Biochemist: Our target is a bacterial nucleotidyltransferase, an enzyme that transfers a nucleotide onto its substrate. The sequence may be only one domain of it. The binder is a nanobody of 122 residues, and I number both chains sequentially, so expect no antibody numbering scheme.
Target sequence: MTPRTLSRDDILAELRRLKPELSRRYGVNRMALFGSFAKGEARPGSDIDVVVELDEPDLFALVHIKEELESALRCSVDIIPYTELMNGFLKARIQREAVYV
Starting nanobody, our first reference: QVQLVETGGGLVQAGGSLRLSCAASGNTSSIKMMGWYRQAPGKQRELVAAIKKDGDAWYADSVQGRFTISRDNAKNAVYLQMNSLTPEDTAVYFCNAHGIDISPGNKLKEYWGQGTQVTVSS

Structure prediction before any mutation:
């Protein structure tokens, strides 16, 4: 059996499908694909980077979101919390490179 | 660069109690939350309980009222008191820690222990 390799578009479709429920349960305001998968540079073993902005800071919620995304995508997911106080250089990269759903 | 070491697992009769301990070492200043996951054979790993540095705690519905998580910030340790155990609590229990690694990617980071077996016999 060959391990399934997710394309950028497959990941985006799953994120779009999941976002409404994650918003209701955990207060997700915005969610985006970021990093190597967003840029089309992913390699075997790459983690899926997902930017998450919550209505209110909530570390429990971030952990639950990570688990739900990993279960649905069947791939390791790194959560990048988007906050007003985050590094300005990183914030600019997210604005330029992230693909919002 | 964070190591988590679990102790306290073992075999116990139904209705009994166990206390799990986990100590964190290494670069622990980034840790914001510690907790416990468990994985029974053939099942997905599930979060059981978690506690933030400020003492705010979360519990899965299946253990609410029976399990208590606590932490000793001076020792960088977390404890799980498990009471009224049933065979359904049989699993490998993993200590887990989360933090935000601001440099360079602002990622939610997680660290895992190796796990300790808890077996509840009828």
């Amino acid at each position: 059996m060959t391990p399934r390799t997710l394309s950028r578009d497959d990941i985006l479709a799953e994120l779009r499908r999941l976002k409404p429920e994650l918003s209701r349960r955990y207060g997700v305001n915005r969610m985006a694909l970021f990093g190597s998968f967003a840029k089309g540079e992913a390699r075997p073993g790459s983690d899926i980077d997902v930017v998450v902005e919550l209505d209110e800071p909530d570390l429990f919620a971030l952990v639950h979101i990570k688990e739900e995304l990993e279960s649905a995508l069947r791939c390791s997911v790194d959560i990048i919390p988007y906050t007003e106080l985050m590094n300005g250089f990183l914030k600019a990269r997210i604005q330029r490179e992230a693909v919002y759903v | 660069q964070v190591q988590l070491v679990e102790t306290g697992g073992g075999l116990v009769q139904a209705g009994g109690s166990l206390r799990l301990s986990c100590a964190a070492s290494g670069n622990t200043s980034s840790i914001k939350m510690m907790g416990w996951y468990r994985q029974a054979p053939g099942k997905q790993r599930e979060l059981v309980a978690a506690i933030k540095k400020d003492g705010d705690a979360w519990y899965a519905d299946s253990v609410q009222g029976r399990f208590t998580i606590s932490r000793d910030n001076a020792k960088n340790a977390v404890y799980l008191q498990m009471n009224s155990l049933t065979p359904e609590d049989t699993a490998v229990y993993f200590c887990n820690a989360h933090g935000i690694d601001i440099s360079p990617g602002n990622k939610l980071k997680e660290y895992w222990g190796q796990g300790t077996q808890v077996t509840v016999s009828s």
What does the site look like?

Structural biologist: It has two parts. One is a helical face with L59, F60, L62 and V63 as its greasy center and H64, K66 and E67 alongside. The other is a strand region, D49 and D78 through P81, with M86 and L90 nearby. In the starting model, M33 in CDR1 and A50, K52, D56 and W58 in CDR2 cover F60, while CDR3 reaches the strands through I100, N106, K107 and L108. Framework Y37 hydrogen-bonds to target E67, and E110 pairs with target K66. Keep in mind that nothing here is measured: both the structures and the effect of each mutation are inferred from a prediction model's own scoring of the interface.

Biochemist: Take A50I/G105Y, one mutation in CDR2 and one in CDR3. Would this design bind better or worse than the reference?

Structural biologist: Neither; it is predicted to bind about the same, so the reference stays. A50 sits against target F60, and I50 adds contact with V63. G105 only grazes I80 and L90, and Y105 does little more, brushing R93 as well. The extra bulk probably finds too little new surface to matter.

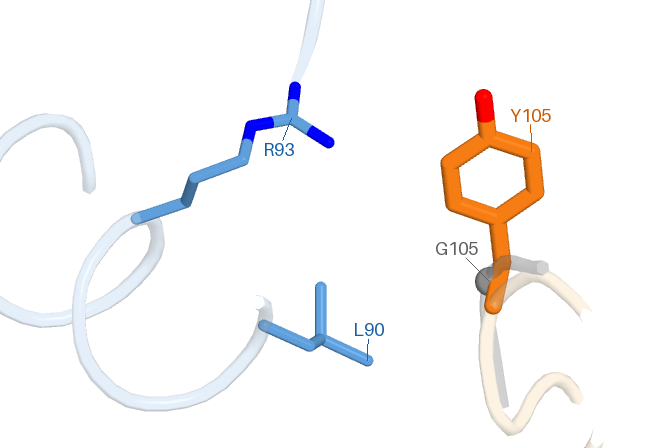
Close-up of G105Y in the binder, old side chain gray and new one orange, with target residues L90 and R93 in blue. Dashes in these pictures mark polar contacts in a single prediction; some don't hold up in repeat predictions, and the text doesn't count them.

Biochemist: Can D56N/N106L out-bind the reference?

Structural biologist: No, it is predicted to fall short, and the reference stays. N106, in CDR3, uses its side chain to hydrogen-bond to the backbone of target P81 and also rests on M86. L106 keeps M86 but, being nonpolar, cannot make that hydrogen bond. In CDR2, N56 loses most of D56's contact with F60. Either change could contribute to the loss.

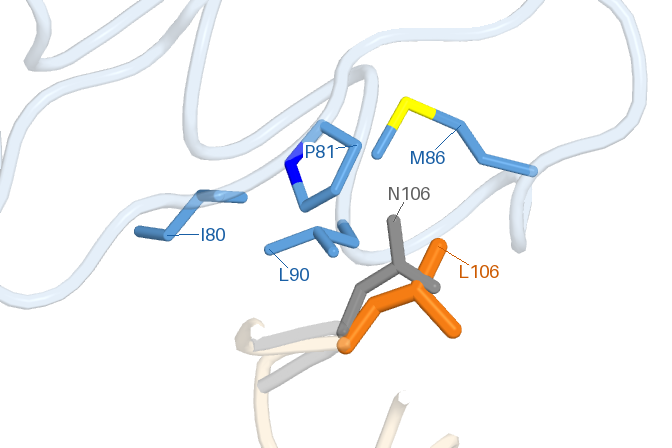
Close-up of N106L in the binder, with target residues I80, P81, M86 and L90.

Biochemist: Does A50Y/W58F, both in CDR2, represent an improvement in binding?

Structural biologist: No, a predicted regression; the reference is unchanged. Y50 touches F60 and V63, where A50 touches only F60. F58 stays on F60 but loses W58's contact with H64. The smaller aromatic ring may explain that lost contact, though the pair doesn't tell us which mutation costs more.

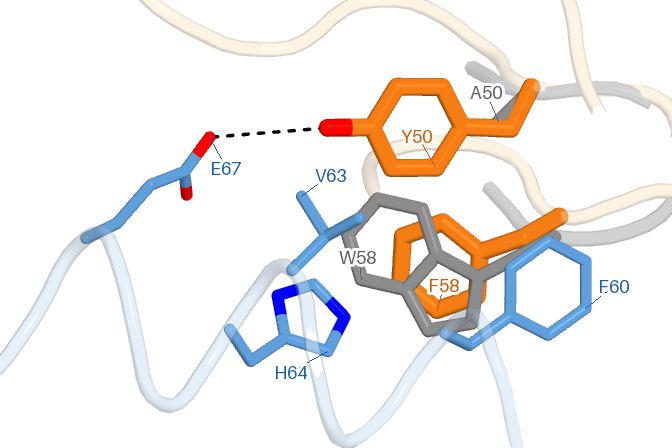
Close-up of W58F and A50Y in the binder, with target residues F60, V63, H64 and E67.

Biochemist: Good or bad for binding: W58Y/K107Y?

Structural biologist: Bad, by prediction, so the reference holds. Y58 keeps both of W58's contacts, F60 and H64. K107, in CDR3, forms salt bridges with target D49 and D78. Y107 still lies against D78 and adds I80, but it has no positive charge to offer two acids, which is a likely reason for the loss.

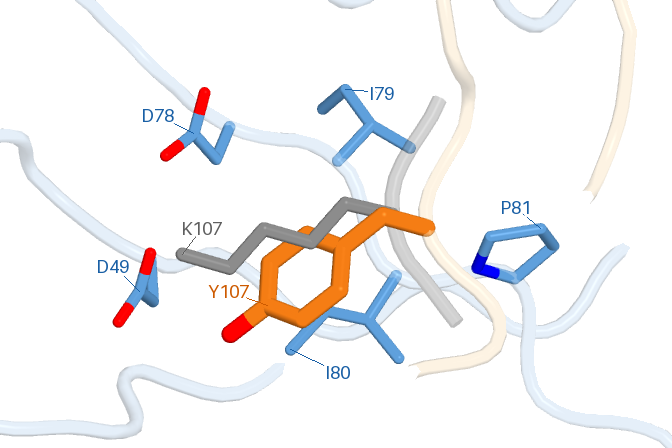
Close-up of K107Y in the binder, with target residues D49, D78, I79, I80 and P81.

Biochemist: If we make L108D alone, do we lose affinity?

Structural biologist: Yes, predicted affinity falls a long way, and the reference stays. L108 is a CDR3 residue buried against target L62, V63 and I79, with its backbone hydrogen-bonded to the backbone of I79. With D108 the model no longer places the binder reliably, so there are no new contacts to read. A charged side chain is presumably a poor match for that greasy pocket.

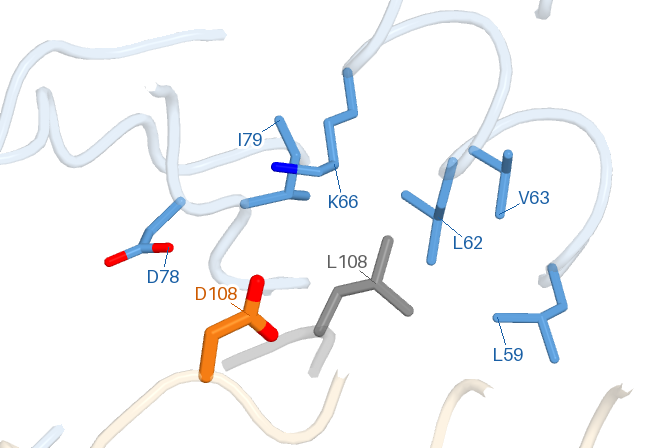
Close-up of L108D in the binder, the variant laid onto the earlier design's pose, with target residues L59, L62, V63, K66, D78 and I79.

Biochemist: Which direction does affinity move with G105R/E110Q?

Structural biologist: Nowhere, as predicted; the reference carries on. R105 grazes I80 and L90 just as G105 does. E110, in CDR3, has a salt bridge to target K66 but also sits near the like-charged E70. Q110 gives up the salt bridge and most of the contact with K66. Removing the repulsion may offset that loss.

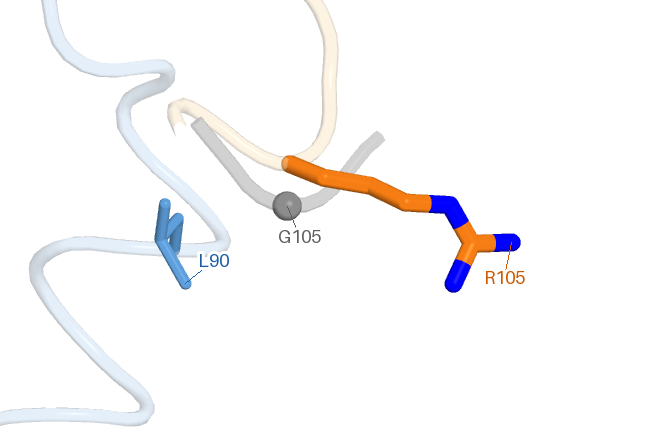
Close-up of G105R in the binder, with target residue L90.

Biochemist: Would the A57T design, a single CDR2 mutation, bind better or worse than the reference?

Structural biologist: Neither; the prediction is a tie, and the reference remains. A57 makes only marginal contact with target F60, and so does T57. With so little contact before or after, a small polar side chain has little to change.

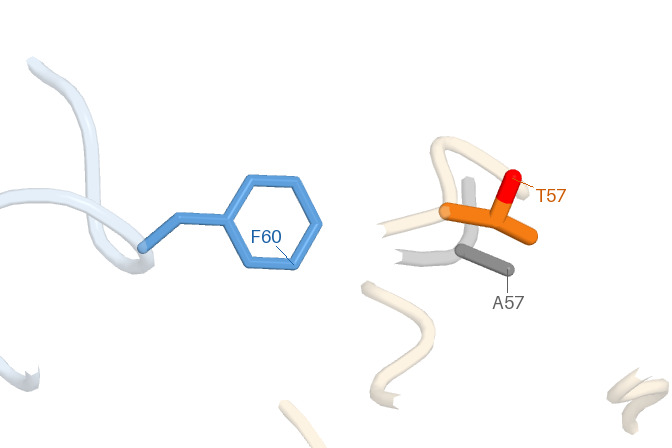
Close-up of A57T in the binder, with target residue F60.

Biochemist: Can K52A/W58R, again in CDR2, out-bind the reference?

Structural biologist: No, it is predicted to be weaker, so the reference stays. A52 and R58 both still touch F60, but R58 loses H64. Elsewhere, E110 loses its salt bridge with K66, while K32 picks up L59. Alanine's much shorter side chain may cover F60 less well, but the two mutations can't be separated here.

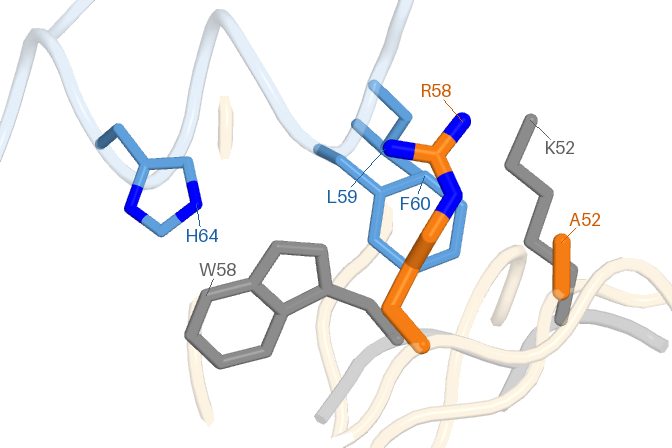
Close-up of W58R and K52A in the binder, with target residues L59, F60 and H64.

Biochemist: Does W58T/E110D represent an improvement?

Structural biologist: No; predicted binding is neither better nor worse, and the reference is kept. T58 holds F60 but not H64, and D110, with its shorter side chain, loses the salt bridge to K66. A50 also comes away from F60, while K32 gains L59. That gain may help balance the losses, but the contacts alone don't settle it.

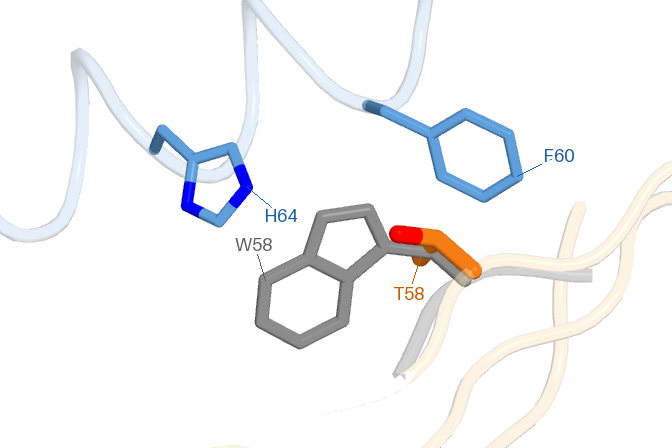
Close-up of W58T in the binder, with target residues F60 and H64.

Biochemist: Good or bad for binding: W58R/H98Y?

Structural biologist: Neither good nor bad in the prediction; no change of reference. R58 again keeps F60 and loses H64. In CDR3, H98 lies on target V63, and the aromatic Y98 does the same. Since W58R is tolerated in this pairing, K52A looks the likelier culprit in the earlier K52A/W58R design, though the partners differ.

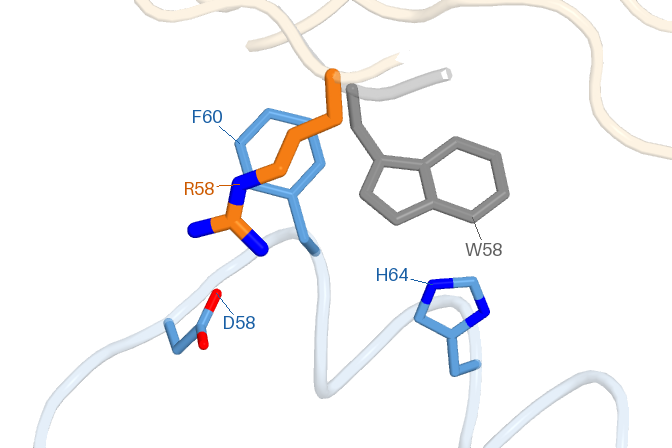
Close-up of W58R in the binder, with target residues D58, F60 and H64.

Biochemist: If we make G105T on its own, do we lose affinity?

Structural biologist: No, we are predicted to gain it, and G105T is carried into a new reference. The contacts don't explain why: T105 grazes I80 and L90 exactly as G105 does. Threonine may make the loop less flexible than glycine, but that is only a guess.

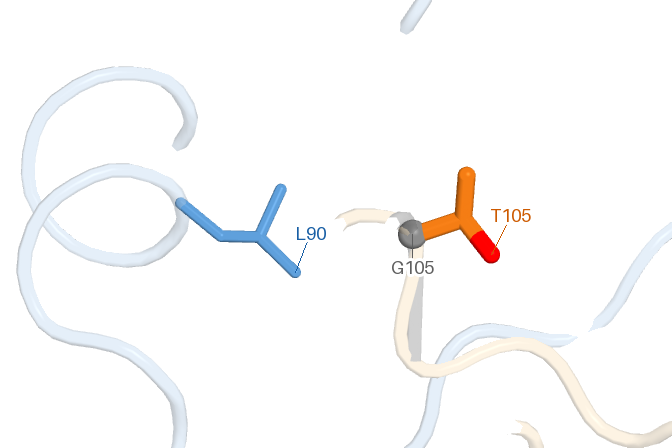
Close-up of G105T in the binder, with target residue L90.

Biochemist: On that new reference, which direction does affinity move with K107R/L108G?

Structural biologist: Downward, and by a large predicted margin; the G105T reference stays. The model gives no dependable placement for R107 or G108. Glycine has no side chain to fill the space L108 occupies against L62, V63 and I79, which probably accounts for part of the fall.

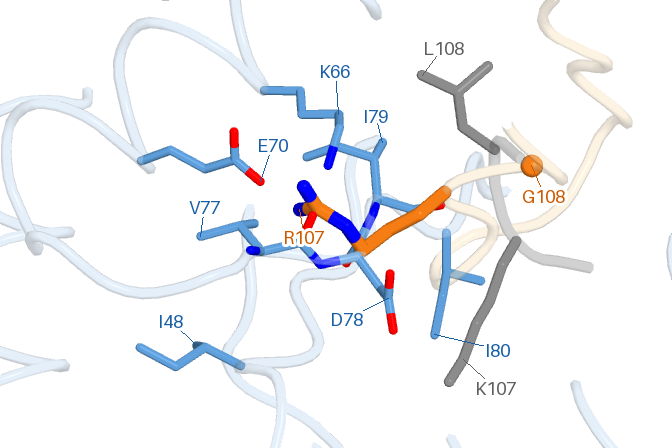
Close-up of K107R and L108G in the binder, the variant laid onto the earlier design's pose, with target residues I48, K66, E70, V77, D78, I79 and I80.

Biochemist: Would K107R by itself bind better or worse than the reference?

Structural biologist: Worse, by prediction, so the reference stays. R107 is still positive and keeps both salt bridges, to D49 and D78, but its packing shifts from D78 to I80. The bulkier arginine may simply fit less well. The drop is smaller than for K107R/L108G, which suggests that L108G does real damage there.

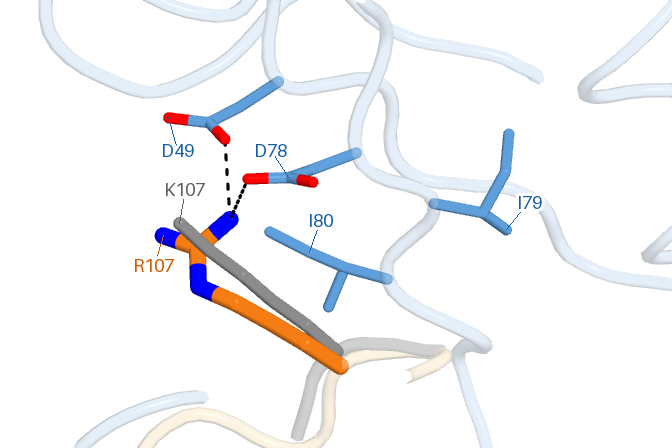
Close-up of K107R in the binder, with target residues D49, D78, I79 and I80.

Biochemist: Can K32D/P104G, in CDR1 and CDR3, out-bind the reference?

Structural biologist: Yes, it is predicted to, and both mutations join the reference. K32 hardly meets target L59, whereas D32 settles against it. G104 stays as marginal to L90 as P104 was. The new L59 contact is a plausible source of the gain, but P104G can't be ruled out.

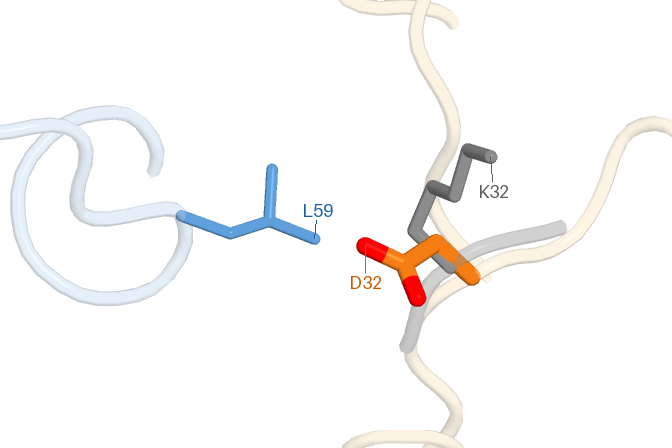
Close-up of K32D in the binder, with target residue L59.

Biochemist: Does D32S/N106T represent an improvement on that?

Structural biologist: No, a large predicted regression, so D32 and N106 stay. S32 slips back to a glancing contact with L59. T106 loses both the hydrogen bond to P81's backbone and the contact with M86. Both side chains are smaller than those they replace, which probably costs contact at both ends.

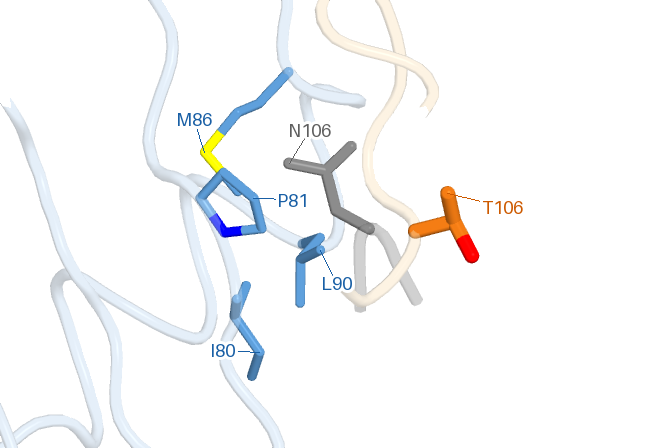
Close-up of N106T in the binder, with target residues I80, P81, M86 and L90.

Biochemist: Good or bad for binding: S30I/W58E?

Structural biologist: Good, according to the prediction, and both mutations enter the reference. E58 keeps everything W58 does in this reference: packing on F60 and H64 and a hydrogen bond to H64. An acid beside a histidine can be favorable, which may help. I30, in CDR1, has no steady contact with the target, so its share is unclear. N106 also gains L90.

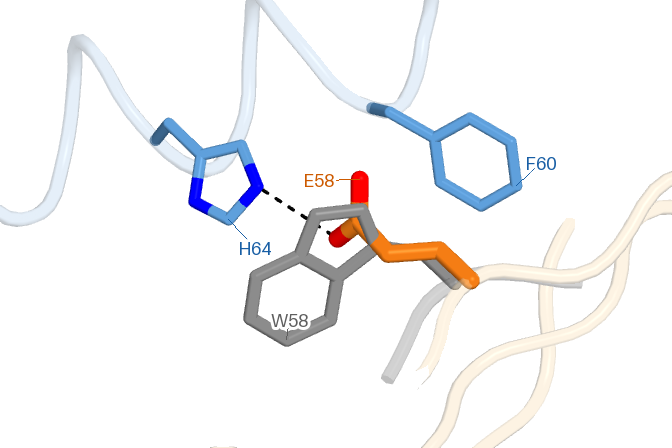
Close-up of W58E in the binder, with target residues F60 and H64.

Biochemist: If we make N106F/L108I, do we lose affinity?

Structural biologist: Yes, predicted affinity falls, and the reference stays. F106 covers P81, M86 and L90 but loses the side-chain hydrogen bond to P81's backbone. I108 keeps its backbone hydrogen bond with I79 and gains L59, yet gives up V63 and K66. The lost polar contact at 106 is one likely cause; I108's different shape may be another.

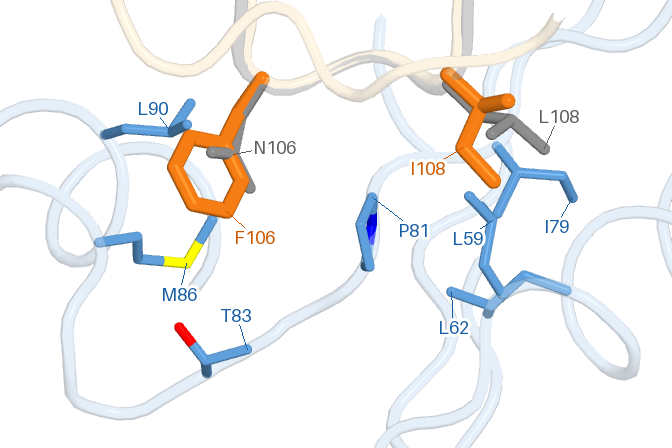
Close-up of L108I and N106F in the binder, with target residues L59, L62, I79, P81, T83, M86 and L90.

Biochemist: Which direction does affinity move with E58Y/H98F?

Structural biologist: Sharply downward in the prediction, so the reference stands. Y58 still packs on F60 and H64 but loses the hydrogen bond to H64, and F98 stays on V63. N106 also lets go of L90, and E110 of K66. Losing the acid beside H64 may matter, but H98F is not tested separately.

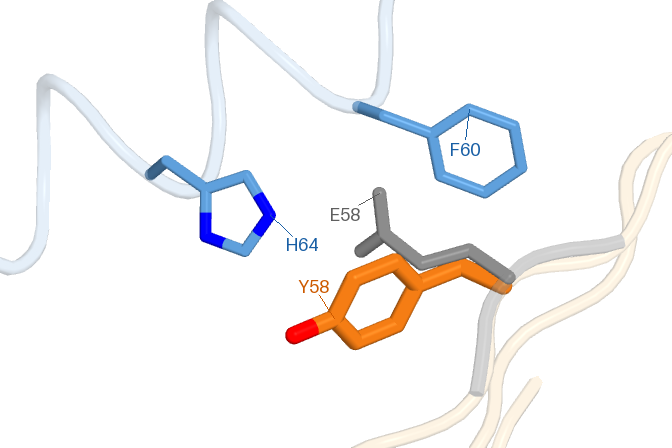
Close-up of E58Y in the binder, with target residues F60 and H64.

Biochemist: So which design comes out on top overall?

Structural biologist: The reference that carries S30I, K32D, W58E, P104G and G105T. It is predicted to bind far better than the starting nanobody, and its modelled interface is confident.
Best design: QVQLVETGGGLVQAGGSLRLSCAASGNTSIIDMMGWYRQAPGKQRELVAAIKKDGDAEYADSVQGRFTISRDNAKNAVYLQMNSLTPEDTAVYFCNAHGIDISGTNKLKEYWGQGTQVTVSS

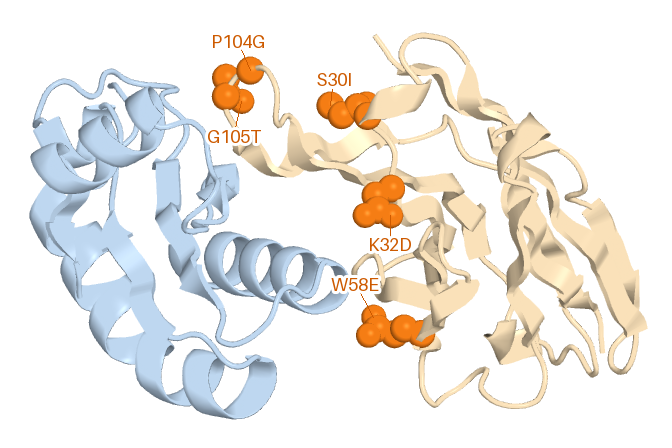
The whole final complex, target in pale blue and binder in pale orange, with the side chains that differ from the start shown as orange spheres.

Biochemist: What does this target want from a binder, then?

Structural biologist: Above all, the predictions favor a greasy side chain at 108, against L62, V63 and I79. Leucine is the best seen; aspartate fails badly alone, and glycine and isoleucine both sit in losing pairs. At 107 they favor lysine, facing D49 and D78. Arginine alone is worse despite keeping the charge, and tyrosine loses in a pair. At 106 they favor asparagine, whose side chain reaches P81's backbone; leucine, threonine and phenylalanine all lose that bond, and all appear in losing pairs.

Around F60 the demands are looser. Position 58 tolerates threonine or arginine in some pairings, but glutamate beside H64 is in the best design. Keep K52, with some doubt, and avoid tyrosine at 50, also with doubt, since each was changed only alongside position 58. Aspartate at 32 suits L59, though it arrived with P104G. Threonine at 105 helps for reasons the contacts don't show, while tyrosine and arginine there bring no gain in their pairs. The salt bridge from E110 to K66 looks dispensable, because designs without it can hold level. Whether any of these designs really binds is still unknown.